Target, an AraC family transcriptional regulator from the Terrabacteria group: MVNLVESFIFERLPEPDPNVGLVNDIASAIREDRTLIKVEDAVRQTGLHKRTLQRLFDRYVGVSPKWVIRRYRLHDAAERMEQGDPPDWLELSSELGYYDQSHFIRDFKSIVGTSPQNYIRNHE

Starting design, a 91-residue minibinder: MEKISKEELLKAIEIAIREIRKNRNVAPYFERVERLIKLFVRQKFSNPERREVSKEFLKGSLKEAEKSKSPLYIKMSLLSILQQMRKSLNQ

The two are predicted to dock like this:
Amino acid sequence: MVNLVESFIFERLPEPDPNVGLVNDIASAIREDRTLIKVEDAVRQTGLHKRTLQRLFDRYVGVSPKWVIRRYRLHDAAERMEQGDPPDWLELSSELGYYDQSHFIRDFKSIVGTSPQNYIRNHE
Amino acid sequence: MEKISKEELLKAIEIAIREIRKNRNVAPYFERVERLIKLFVRQKFSNPERREVSKEFLKGSLKEAEKSKSPLYIKMSLLSILQQMRKSLNQ
């Protein structure tokens, strides 16, 4: 009789996937920690190999950790662009961790559909 | 909620991207992007736990964008979420 109640509860509970808990913790940390500007920062903080981190995000979230971290670069870029004066694009690109200005321009254009300079001109 | 094919979902994502790129005010698109997130996780994953993890992460990113005072950041966030879902579906 006692085991009937436990059996019913056990059959209703999903079997835990330990990677779900791990991924939730990592995803929350990355979303909340704006100091993570490169995938290597997340590797250091989590202690996971880069390939393992990328695989976990692909399989459990459906997006890459690089995309999550890239969003925070773009947040800082957007705020700088909205401050009135056109930014020094070389200085901005370097501060955001882009290899060079062309890399930043290409990344911005791939998202927004136009260059940062054209965006500012059309949205003033 | 209606069942949608992968191809129909990709088309809906493309339409949203084009509209958001053209519009200065993107606040009306939050509900649509949230709906697209829900469709994406059902299309991408069969496991309910993974659906919930992915859904809560993407919705959390959407809510974070909604709290921003930067219109450009909001636009870039909506677009990047949509573009990542498109990329993931095409894998």

The site is largely helical. Binder helix 3 lies against target V20, A27, Y60 and V61. Helix 4 covers target W67 and sets L72 and M76 on a hydrophobic patch that includes target L74, A78, F108 and I111. Nearby, binder R21 and Q83 hydrogen bond to the target backbone at S110 and I111.

All structures and effects described here are predictions, with no binding measurements behind them. Each variant is built on the incumbent, the best design so far, and compared with it. Residues are the binder's unless labelled as the target's.

## Variant 1

R21E+F57H+Q84L is predicted to destabilize the complex greatly and is discarded. E21 loses the arginine's hydrogen bonds to the target backbone, plausibly because a carboxylate cannot donate to carbonyl oxygens. F57 touches target A27, R31, V61, V63 and V68, whereas the smaller, more polar histidine keeps only V61. L84 preserves the contacts with target V63 and W67, so the other two mutations are likelier causes.

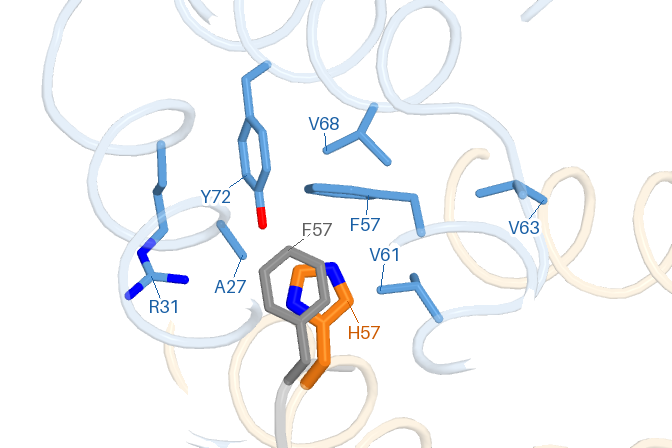
F57H near target A27, R31, V61, V63 and V68, with the old side chain gray, the new one orange and target residues blue. Throughout, dashed lines are the polar contacts of just the one model drawn; the text follows the consensus of the predictions, so the two can differ.

## Variant 2

With F40I+S54A+L79Q, the modelled interaction gets much weaker. I40 no longer reaches target G62, and A54 lacks the hydroxyl that bonds to the backbone of target V61. Q79 gains a hydrogen bond to the backbone of target I111 while R21 loses its own. Disturbance around that target residue may matter, though no mutation is isolated.

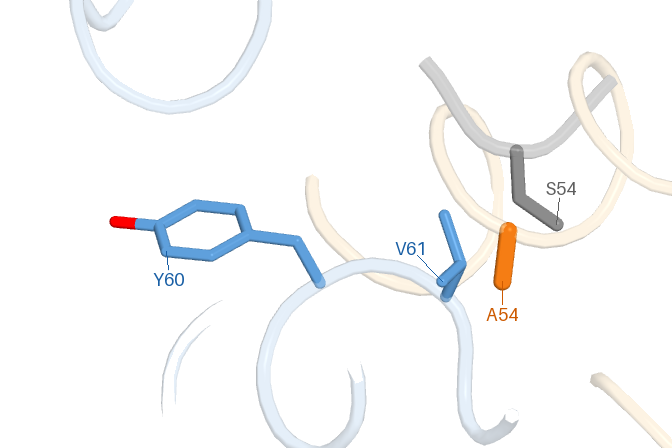
S54A beside target Y60 and V61.

## Variant 3

R50W+S70K weakens the modelled interaction, so the starting design stays. W50 keeps contact with target Y60 and adds target R59. K70 trades the serine's hydrogen bond to target E82 for a salt bridge with target E79, but also sits near an arginine. Repulsion and the lost bond may outweigh the gains.

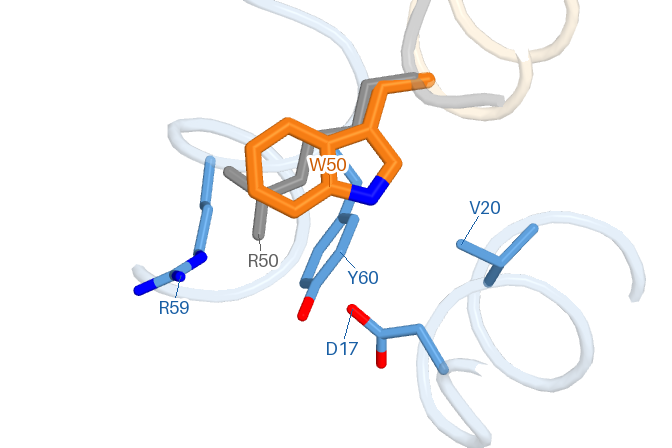
R50W with target R59 and Y60.

## Variant 4

S77E+Q84V leaves predicted stability about the same and is not adopted. E77 forms a hydrogen bond to target H75 that serine lacks, and V84 still meets target V63 and W67. Elsewhere, S61 gains a bond to target Y72 and S54 loses its bond to target V61, with no clear net effect.

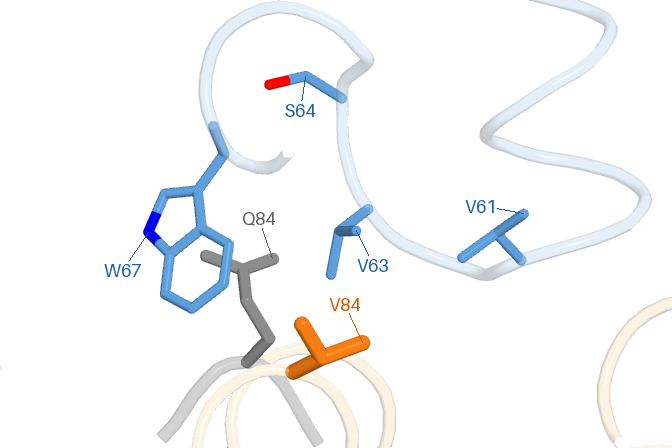
Q84V next to target V63 and W67.

## Variant 5

G60D+Q84L is predicted to stabilize the complex and becomes the incumbent. Unlike glycine, D60 just reaches target R31. L84 takes over the glutamine's contacts with target V63 and W67, a nonpolar surface that should suit leucine. Aspartate may add charge attraction or steady the helix. Either mutation could be responsible, and any benefit of Q84L is evidently too small to rescue variant 1.

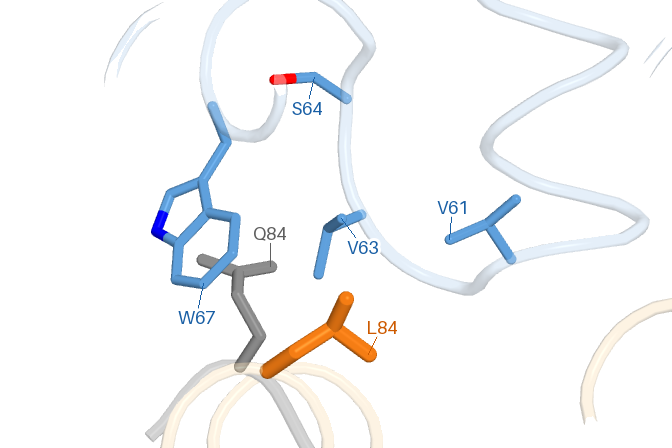
Q84L alongside target V63 and W67.

## Variant 6

The modelled interaction gets stronger with F45Y+E64Q+S77A, and all three mutations are carried forward. Their own contacts explain little: Y45 only grazes target residues 59 to 62, Q64 stays against target R31, and A77, like serine, skims target H75. The gain may be indirect, since E49 now hydrogen bonds to target Y60, and S54 to that residue's backbone.

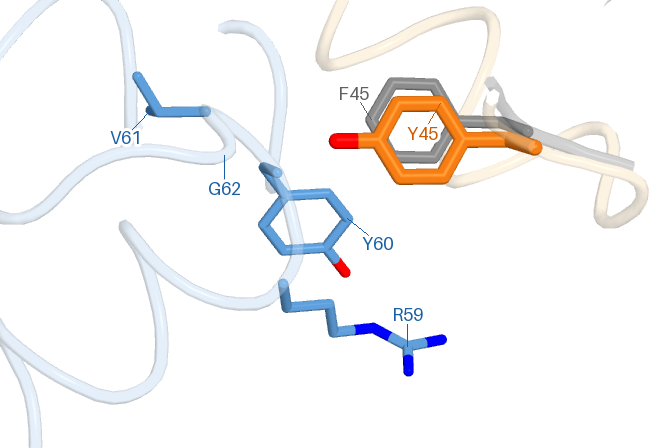
F45Y near target R59, Y60, V61 and G62.

## Variant 7

E49G+K87E is predicted to destabilize the complex and is dropped. Glycine gives up the hydrogen bonds to target N19 and Y60, and neighbouring R50 loses contact with target R59 and Y60. K87 rests on target V63 and W67, while E87 hardly reaches the former. This combination may loosen both regions at once.

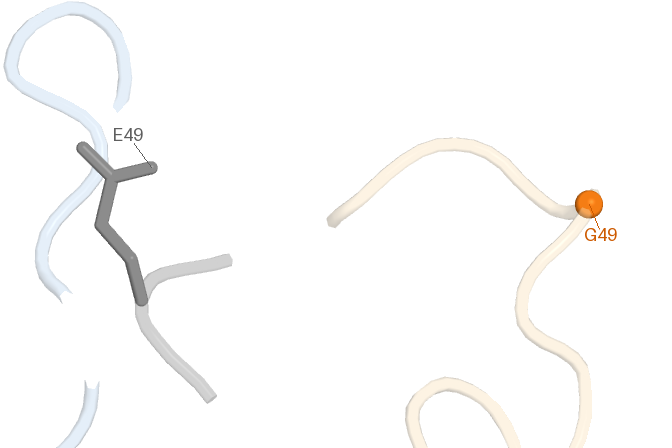
E49G, with the old binder laid onto the new pose and no target residue close enough to draw.

## Variant 8

For R24F+K75P+L79Y, the modelled interaction is far weaker. In the incumbent, R24 contacts target H123, K75 lies near target Y119, and L79 meets target I111. The variant cannot be placed reliably, so its contacts are unknown. Proline may disrupt helix 4, and tyrosine may be too bulky at position 79.

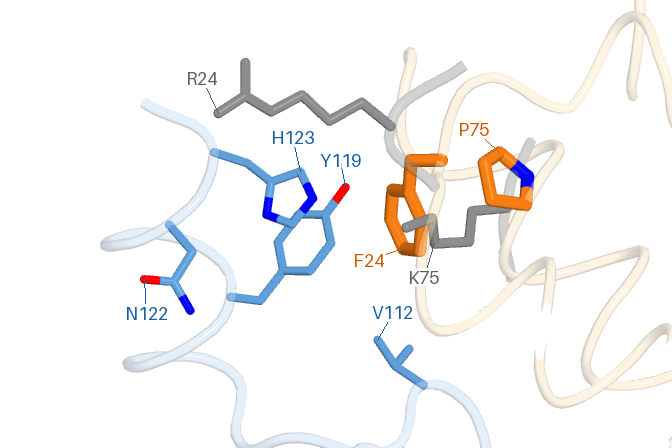
R24F+K75P laid onto the earlier design's pose, near target V112, Y119, N122 and H123.

## Variant 9

K59M+S61M+K87E makes little difference to predicted stability, and the incumbent stands. Position 59 has no lasting target contact either way. M61 lies against target Y72, which serine only brushes, while E87 keeps target V63 but loses target W67. These changes may offset one another, or each may be minor.

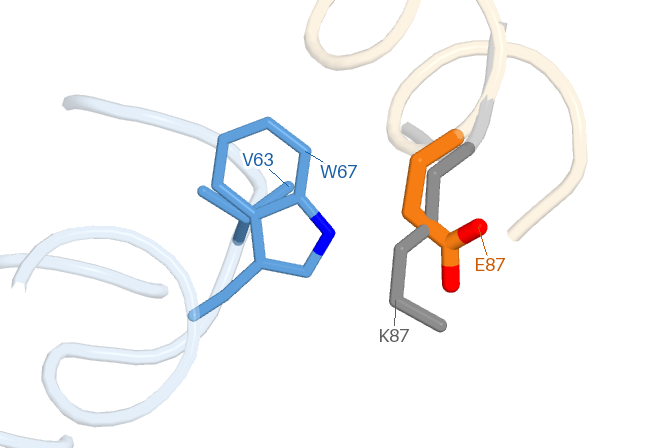
K87E with target V63 and W67.

## Variant 10

With R21Q+E49S+V53A, the modelled interaction is essentially unchanged, and none is retained. Q21 loses the bond to target S110 but keeps the one to the backbone of target I111, suggesting that a neutral donor can serve here. S49 exchanges bonds to target N19 and Y60 for contact with target D17. A53 still touches target V20 and Y60, and its backbone bonds to target N24.

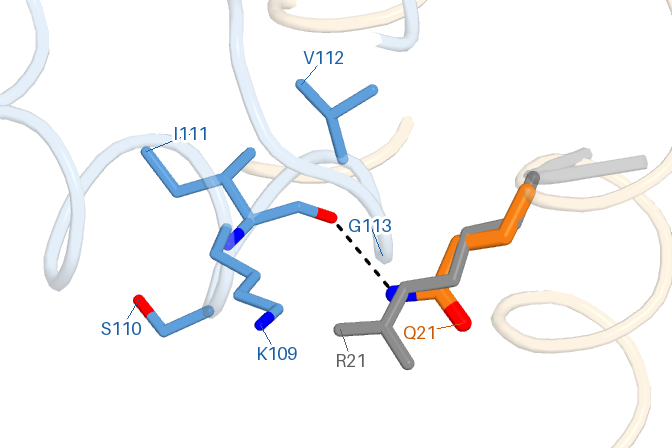
R21Q beside target S110, I111, V112 and G113.

## Variant 11

E49G+V53A+E56Q is predicted to be roughly neutral and is set aside. G49 again loses the glutamate's hydrogen bonds, A53 again bonds through its backbone to target N24, and position 56 shifts from target V20 to N24. Glycine at 49 is thus tolerated in this setting, so the loss in variant 7 probably depends on the combination.

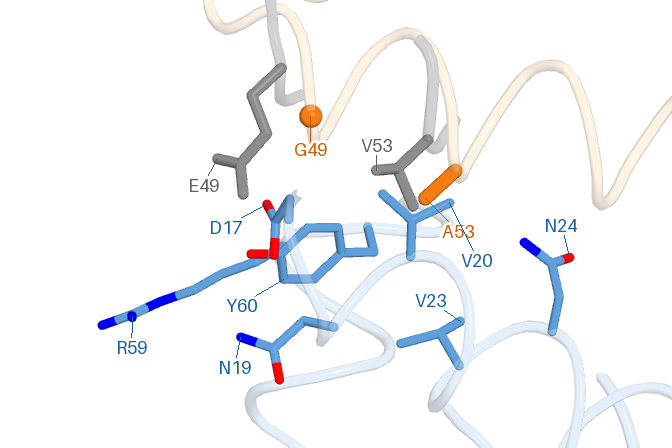
V53A+E49G near target N19, V20, N24 and Y60.

## Variant 12

R21Y+L79M sharply weakens the modelled interaction. Y21 touches only target G113 and makes neither of the arginine's backbone hydrogen bonds, whereas M79 remains on target I111. Given that Q21 is tolerated, losing the bond from position 21 to target I111 is a plausible cause, although methionine may contribute.

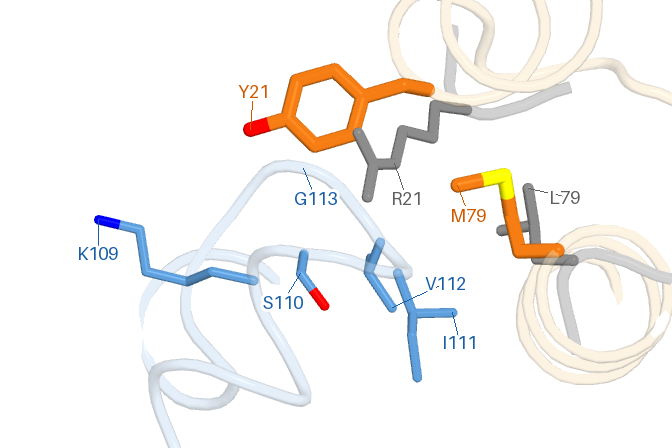
R21Y+L79M with target S110, I111, V112 and G113.

## Variant 13

R50F+S61D+K87M is predicted to destabilize the complex severely. F50 keeps contact with target Y60 but loses the arginine's hydrogen bond to the backbone of target R59. D61 gains a salt bridge with target R71 and a bond to target Y72, and M87 retains the lysine's contacts. The lost bond or the cost of desolvating aspartate may count, but the contacts do not readily explain so large a drop.

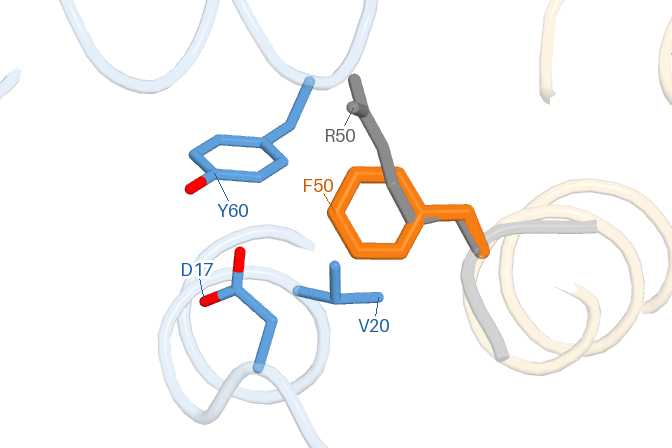
R50F near target D17, V20 and Y60, with the old binder laid onto the new pose.

## Variant 14

Predicted stability holds about level with L39V+E56Q, so the incumbent remains. Neither side chain at 39 steadily engages the target. Q56 leaves target V20 and only skirts target N24, suggesting that the glutamate's contact is dispensable.

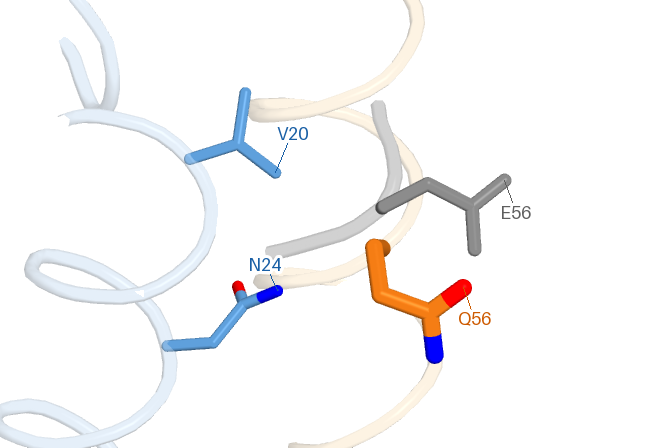
E56Q beside target V20 and N24.

## Variant 15

N47D+K87E has no appreciable effect on the modelled interaction and is not kept. D47 turns a marginal contact with target R59 into a salt bridge, while E87 again loses target W67. The bridge may compensate for that loss, or may simply add little in competition with water.

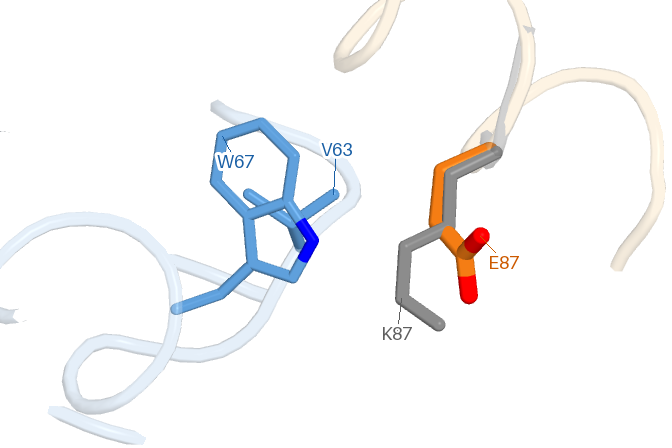
K87E next to target V63 and W67.

## Variant 16

S54F+L72Y+Q83R makes the modelled interaction far weaker. No dependable pose emerges, so only the old contacts offer clues. S54 bonds to the backbone of target Y60, L72 sits among target A78, M81, F108 and Y119, and Q83 bonds to target R71, S110 and I111. Larger residues may crowd these sites, and R83 may repel target R71.

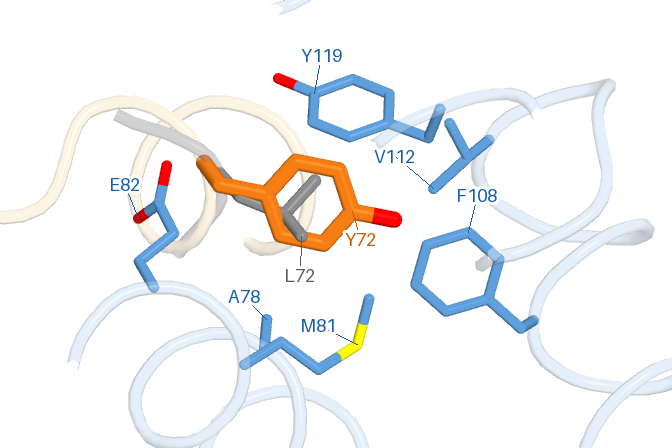
L72Y laid onto the earlier design's pose, among target A78, M81, E82, F108 and Y119.

## Final design

The best design overall is variant 6: MEKISKEELLKAIEIAIREIRKNRNVAPYFERVERLIKLFVRQKYSNPERREVSKEFLKDSLKQAEKSKSPLYIKMALLSILQLMRKSLNQ

It carries F45Y+G60D+E64Q+S77A+Q84L and is predicted to form a much more stable complex than the starting design, with a confidently modelled interface.

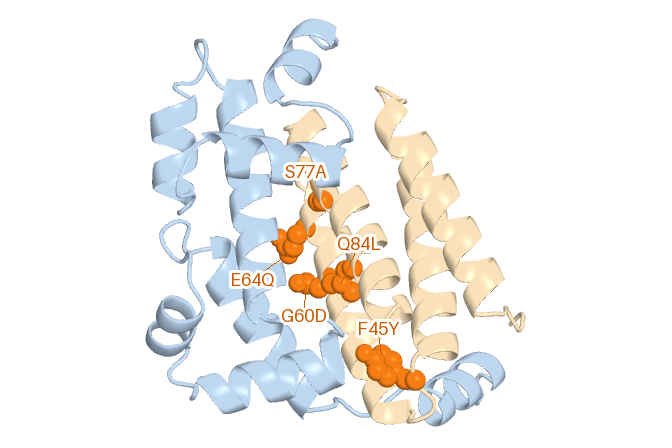
The final complex, with the target pale blue, the binder pale orange and side chains that differ from the start as orange spheres.

## What the target wants

The predictions favor a hydrophobic helix 4 face, with L72, M76 and L79 on the patch around target F108 and I111, and L84 on target V63 and W67. On helix 3, they favor a large nonpolar residue such as F57 against target V23, A27 and V61. Because mutations always come in groups and M76 is never varied, these preferences are inferences.

Around that core, they favor hydrogen bond donors facing the target backbone: arginine or glutamine at 21 and Q83 near target I111, and R50 and a small S54 near target R59 and Y60. Acidic D60 forms a salt bridge with target R31 in the final model. Positions 47, 49, 53, 56 and 87 accept substitutions in at least some combinations.

The predictions argue against glutamate or tyrosine at 21, aromatics at 50, proline in helix 4, and added bulk at 54, 72 or 83. Every variant replacing L79 also has a far weaker modelled interaction. A new salt bridge is no guarantee of improvement, as those from positions 47, 61 and 70 appear in variants with no predicted gain.